The target is a phage protein.

Target sequence: MEREERYVVIKLSDIEKALELGHITQSNFTTLEHILSKLWYSRAQRGKEDLKTVVVEHDWPEYEEVWKMLENRVDFEQARQEELDKGYQEAKEHNEIHDEIFKLRGISSYCQGWNKYAEEVL

Starting binder sequence: GYEYEFDRPDMSLDEAAEIVADVALEQMGLKADIGFREGPYGERAFLFLRREDDPKLLGSAHIVVEDGKVTVSALDVSRENAEKIREAFERAQ

Predicted structure:
Amino acid sequence: MEREERYVVIKLSDIEKALELGHITQSNFTTLEHILSKLWYSRAQRGKEDLKTVVVEHDWPEYEEVWKMLENRVDFEQARQEELDKGYQEAKEHNEIHDEIFKLRGISSYCQGWNKYAEEVL
Amino acid sequence: GYEYEFDRPDMSLDEAAEIVADVALEQMGLKADIGFREGPYGERAFLFLRREDDPKLLGSAHIVVEDGKVTVSALDVSRENAEKIREAFERAQ
Repeated sequence: MEREERYVVIKLSDIEKALELGHITQSNFTTLEHILSKLWYSRAQRGKEDLKTVVVEHDWPEYEEVWKMLENRVDFEQARQEELDKGYQEAKEHNEIHDEIFKLRGISSYCQGWNKYAEEVL
Repeated sequence: GYEYEFDRPDMSLDEAAEIVADVALEQMGLKADIGFREGPYGERAFLFLRREDDPKLLGSAHIVVEDGKVTVSALDVSRENAEKIREAFERAQ
């Protein structure tokens, strides 16, 4: 798994301090709120739920542990998908060889269960 | 953008949002989709202005109700249309 930069994270106390020090204006902040609300609206119109996240800063002791957990989860899911793809290809080839005898359709519900499992894991 | 503040101790966020939605429809010909969101600084109403059958946004409004005051901010809205919002709040008293 590669560690992609996929998010812009803004620390709320930094906004408060920047306003207090005059580094940003109230007008700047109000415009930011409009932009964020439009991004929320765009996601809502596409049927997406609000993001619920945990933020860990790079200099916290947990940072590397959290990344390791995420990397291990992704690697496991990728390996699982590769096994499912091999099973699907093998079942497809088996059915093509024996297509004039569909007695193996008795295990079709078994193969269907595998396809549903793959959708739930992905 | 344009920002207005009104001294309205009896006006709710829902009522303020409806004022903006009504003026957008009746005087600008724009449909307003209304979203209410709780944020770190309290609850906000956002109105997303568009033509009826076009998903493209033509403007937005942001409403905060706090301490008996209603603050309305309009972004990407013409000065003429922003004035219609202000006048609607003054009429609502």

None of these binders has been made or assayed, so every structure and binding effect is a prediction.

As long as R37F is the only swap, the binder is predicted to track the starting design closely. Binder Arg37, on the second strand, lies against target Trp40 and forms a salt bridge with target Asp50. Phenylalanine keeps only the tryptophan contact. The bridge seems dispensable here, though new contacts elsewhere may offset its loss. The starting design remains the incumbent.

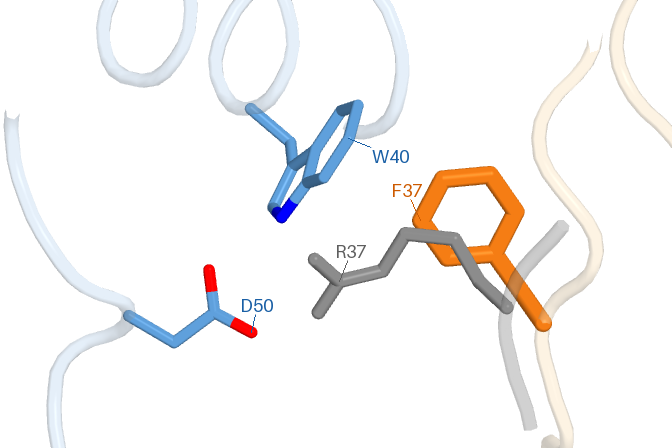
R37F beside target Trp40 and Asp50, with the old side chain gray, the new one orange and target residues blue. Dashes in these pictures mark polar contacts in a single prediction; the text goes by what most predictions agree on, which may be fewer bonds.

Against the target, the variant with Y41F and L57V is modelled on a par with the incumbent. In a binder loop, Phe41 retains the tyrosine's contacts with target Glu16 and Phe29 and adds Ile15. The shorter binder Val57 still reaches the target's own Tyr41. Both swaps preserve nonpolar packing, and neither is kept.

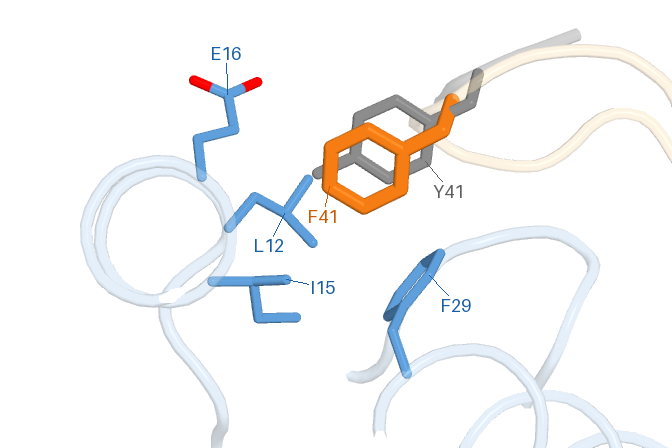
Y41F among target Leu12, Ile15, Glu16 and Phe29.

F46K may leave the binder about as potent as the incumbent, by prediction. On the third strand, lysine rests against target Ser37 as phenylalanine did and also hydrogen-bonds to it, as does binder His62. Binder Phe48 loses target Lys38, so the changes plausibly cancel. Phe46 stays.

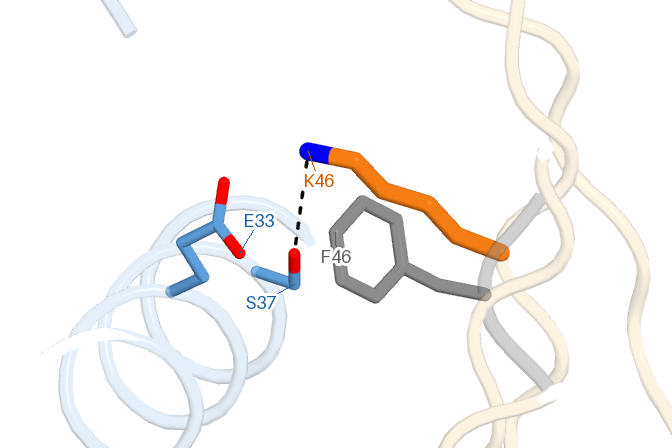
F46K near target Glu33 and Ser37.

With R37V and L75F, the binder is predicted to bind far less tightly. The incumbent's Arg37 engages target Trp40 and Asp50, and its Leu75 meets target His34. The variant cannot be placed reliably, leaving its contacts unknown. Valine may be too short or phenylalanine too bulky, and both are dropped.

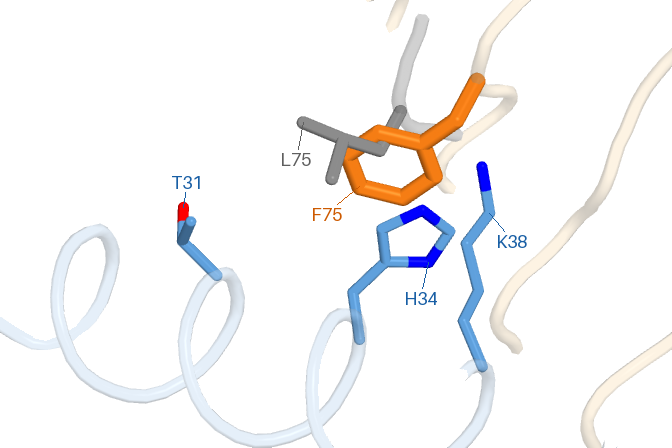
L75F near target Thr31, His34 and Lys38.

The pair D33R and S73Y stands far below the incumbent in predicted binding. Binder Asp33 had hydrogen-bonded to target Tyr41, and binder Ser73 to target His34. No dependable complex emerges for the variant. Reversing a charge or forcing a ring into a serine's space could each disrupt these polar contacts.

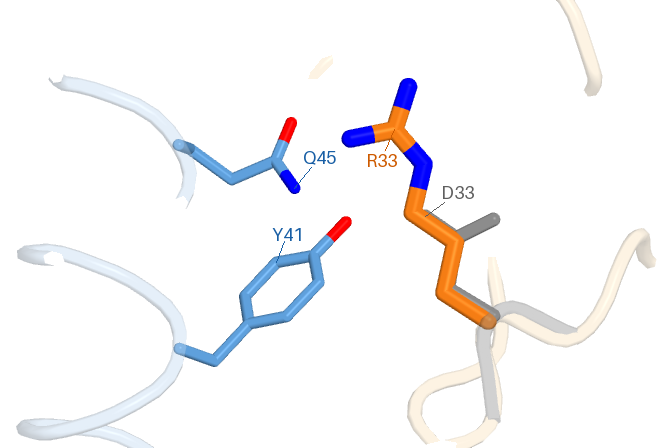
D33R near target Tyr41 and Gln45, with the variant laid onto the earlier design's pose.

As long as L57Q is included, the binder is expected to underperform the incumbent. Binder Leu57 leans on target Tyr41 from a loop, and with glutamine the binding position becomes uncertain. Since valine was tolerated alongside Y41F, this site probably depends more on hydrophobic character than on exact size.

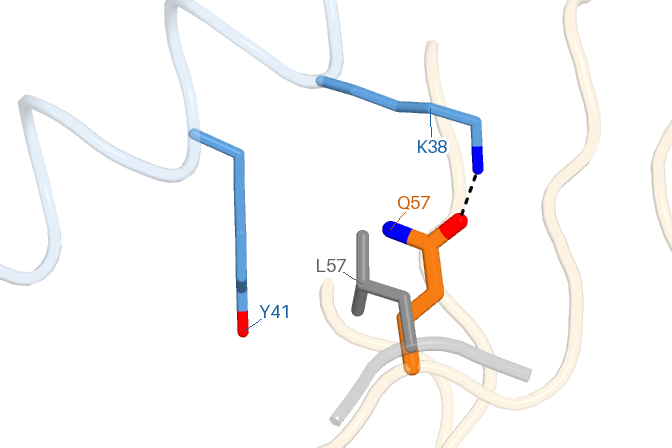
L57Q beside target Lys38 and Tyr41.

The form carrying E3V and E18R performs about as well as the incumbent in the predictions. Binder Glu3 only grazes target Thr30, and valine makes no lasting contact. Position 18, on the binder's first helix, has no regular target partner with either charge. These peripheral swaps are left behind.

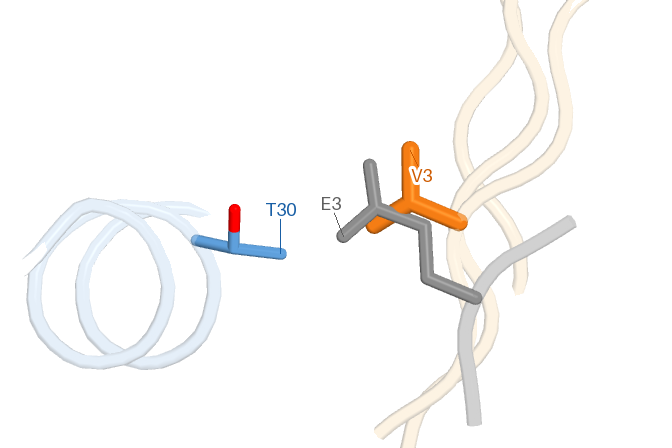
E3V near target Thr30.

F36L and Y41W together may make the binder more potent, as computed. Binder position 36 has no stable target contact before or after. Binder Trp41 gives up target Glu16, keeps Phe29 and adds Leu12 and Ile15, while binder His62 gains a hydrogen bond to target Glu33. The broad indole plausibly suits this hydrophobic patch, although neither swap is tested alone. Both enter the new incumbent.

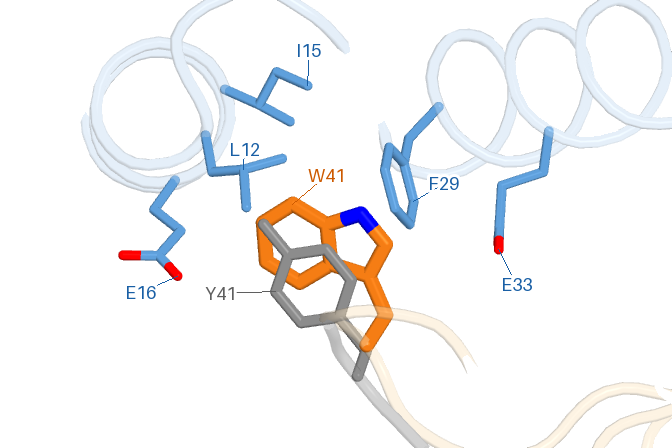
Y41W among target Leu12, Ile15, Glu16, Phe29 and Glu33.

With P40A and R44M, the modelled binder appears to hold the target less tightly. Binder Pro40 had nestled against target Leu12, which alanine hardly reaches. Uncharged methionine cannot replace binder Arg44's salt bridge to target Glu33, and binder Phe48 also slips off target Lys38. Either swap could be responsible, and neither is kept.

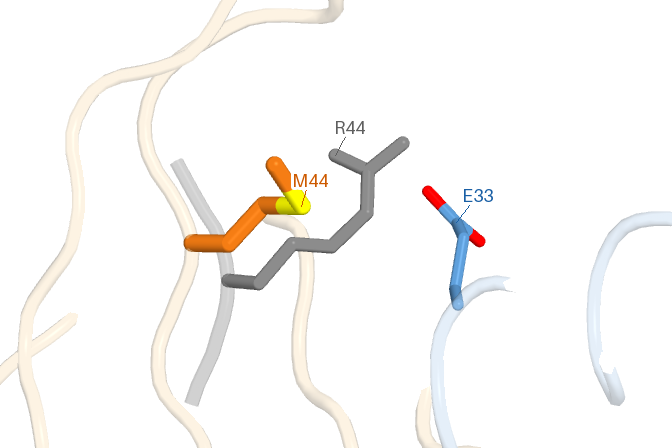
R44M beside target Glu33.

The single swap H62M outperforms the incumbent in predicted binding. On the fourth strand, methionine lies against target Glu33 and His34 as histidine did, but forfeits the hydrogen bond to Glu33. The contacts alone do not explain the gain, though a flexible nonpolar chain may fit the helix surface more closely. Met62 is carried forward.

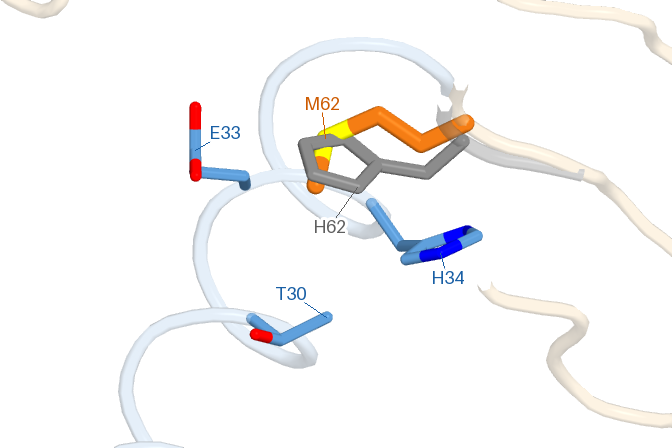
H62M near target Thr30, Glu33 and His34.

When A61V is included, the binder is expected to stay close to the incumbent. Binder position 61 only brushes target His34 with either side chain, so the extra bulk apparently adds little. Binder Leu57 loses a contact with target Lys38 at no evident cost. Ala61 stays.

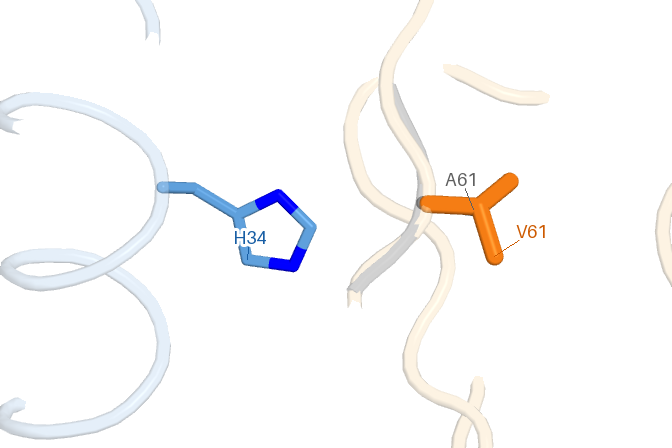
A61V near target His34.

Against the target, the variant with R37E and D76E is computed to perform far worse than the incumbent. Binder Glu76 preserves the aspartate's salt bridge to target Lys38, but binder Glu37 loses both target Trp40 and Asp50. Repulsion from Asp50 and lost tryptophan packing could explain the contrast with the tolerated R37F, though D76E may contribute.

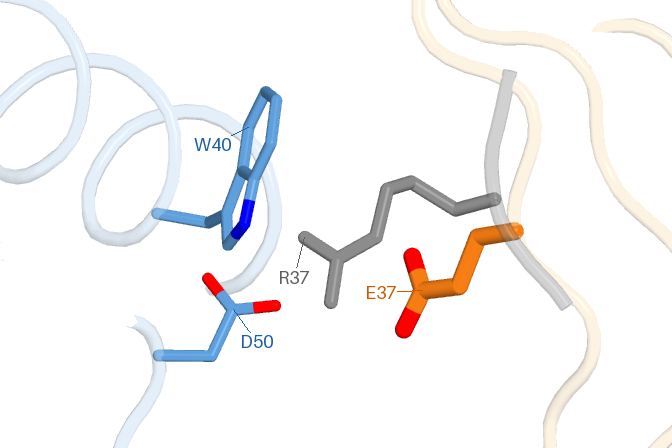
R37E beside target Trp40 and Asp50.

R44M and F46L are predicted to render the binder far less potent than the incumbent. Binder Met44 again gives up the salt bridge to target Glu33, while binder Leu46 still meets target Ser37. Both variants containing R44M fall behind, suggesting that the bridge matters, although removing the ring at position 46 may add to the cost.

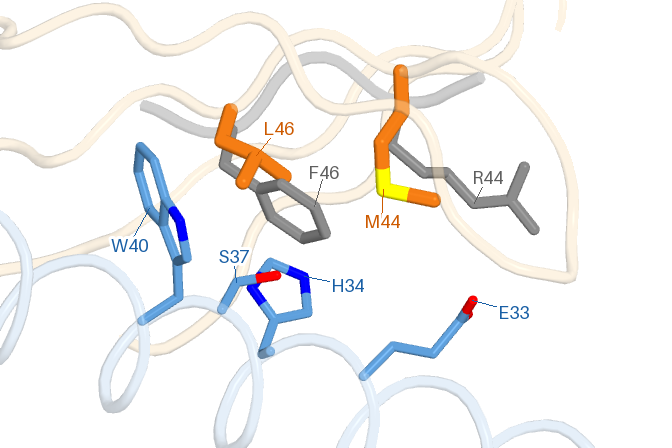
F46L and R44M near target Glu33, His34, Ser37 and Trp40.

With G35M and G39T, the binder appears in the model to bind more tightly. The two glycines offered the target almost nothing. Now binder Met35 reaches from the second strand to target Ser37 and Trp40, and binder Thr39 meets Trp40 from the adjoining loop. Binder Phe46 takes over Phe48's contact with that tryptophan, while binder Trp41 loses target Ile15. Filling the space around Trp40 probably helps, but the credit belongs to the pair, and both join the incumbent.

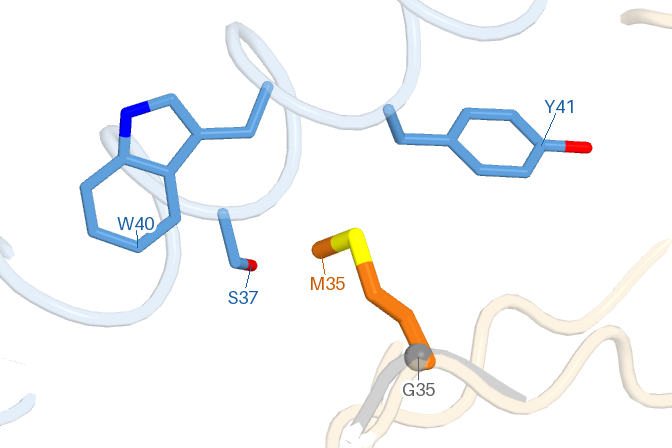
G35M near target Ser37, Trp40 and Tyr41.

The combination of R37W and S60Y falls far short of the incumbent in predicted binding. Binder Trp37 contacts target Ser37 and Trp40 but cannot bridge to Asp50. Binder Tyr60 exchanges serine's hydrogen bond to target His34 for one to Ser37, and presses against His34 and Lys38. Binder Arg50 gains a hydrogen bond to target Tyr41, yet binder Thr39 and Phe46 leave target Trp40, and binder Trp41 leaves target Leu36. The larger rings may be displacing well-fitted neighbours.

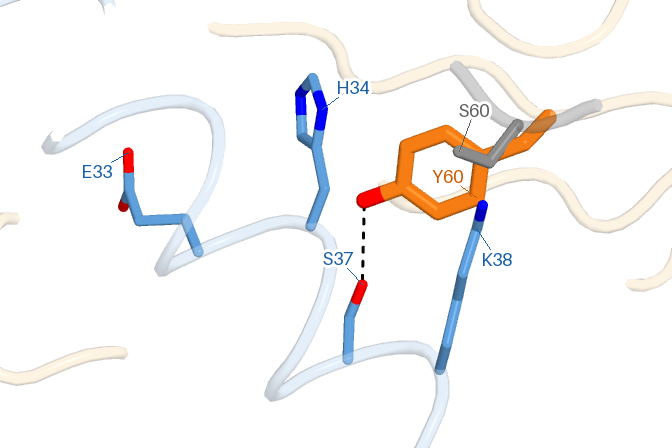
S60Y among target Glu33, His34, Ser37 and Lys38.

As long as W41Y and S60L are present, the binder is expected to trail the incumbent by a wide margin. The incumbent's Trp41 spans target Leu12, Phe29, Glu33 and Leu36, and its Ser60 hydrogen-bonds to target His34. The variant has no trustworthy docked arrangement. Tyrosine allowed one in the starting design, so suspicion falls partly on leucine, which is bulkier than serine and cannot make its bond.

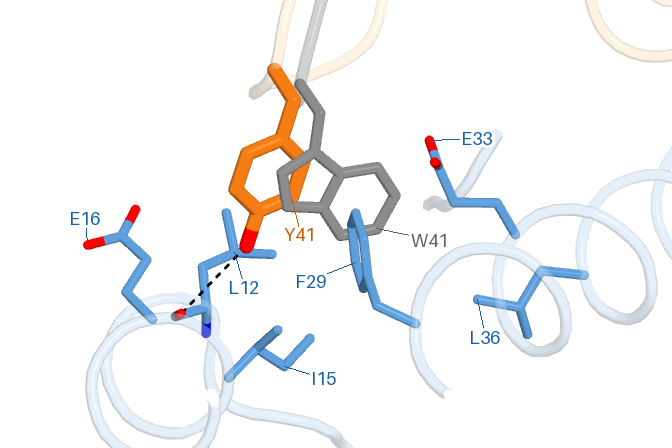
W41Y among target Leu12, Ile15, Glu16, Phe29, Glu33 and Leu36.

The form with F46Y and M62T is predicted to perform far worse than the incumbent. Binder Tyr46 keeps target Ser37 and Trp40 and adds a hydrogen bond to Glu33. Binder Thr62, however, scarcely reaches target Glu33 and His34, which methionine covered, and binder Ser73 loses its bond to His34. The shorter side chain is a plausible cause, though its effect is not isolated.

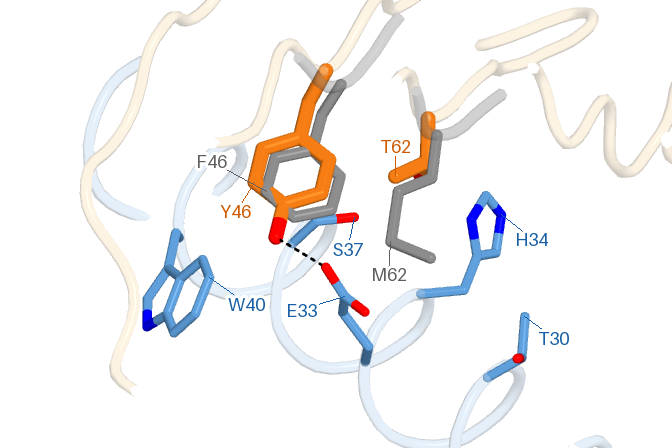
F46Y and M62T near target Thr30, Glu33, His34, Ser37 and Trp40.

The best design overall carries G35M, F36L, G39T, Y41W and H62M. Its interface is modelled with confidence, and its predicted binding is far better than the starting design's.

Final binder sequence: GYEYEFDRPDMSLDEAAEIVADVALEQMGLKADIMLRETPWGERAFLFLRREDDPKLLGSAMIVVEDGKVTVSALDVSRENAEKIREAFERAQ

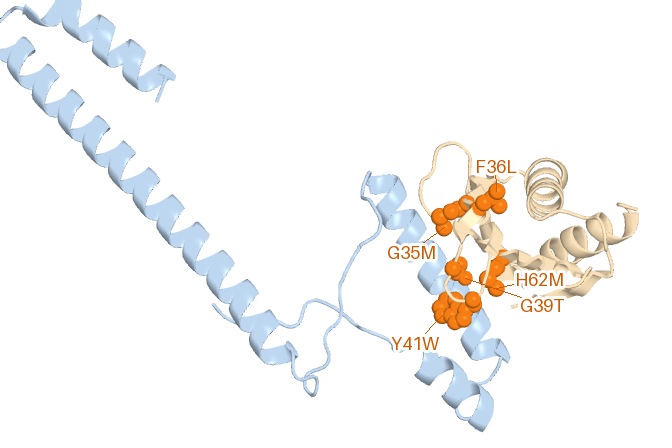
The whole final complex, with the target pale blue, the binder pale orange and side chains that differ from the start as orange spheres.

The predictions favor a binder that covers this target's helical surface with fitted, largely nonpolar side chains. That means tryptophan at binder position 41 for the patch of target Leu12, Phe29 and Leu36, and methionine at 62 across target Glu33 and His34. Binder Met35, Arg37, Thr39 and Phe46 surround target Trp40, while binder Phe48 and a hydrophobic residue at 57 meet target Tyr41.

The favored designs also keep their polar partners: binder Arg44 with target Glu33, binder Asp76 with target Lys38, binder Asp33 with target Tyr41, and the small binder Ser60 and Ser73 with target His34.

The predictions disfavor glutamine at binder position 57. With less certainty, because those swaps came in pairs, they also argue against added bulk at 60, 73 or 75, charge reversal at 33 or 37, loss of the positive charge at 44, and a short side chain at 37 or 62.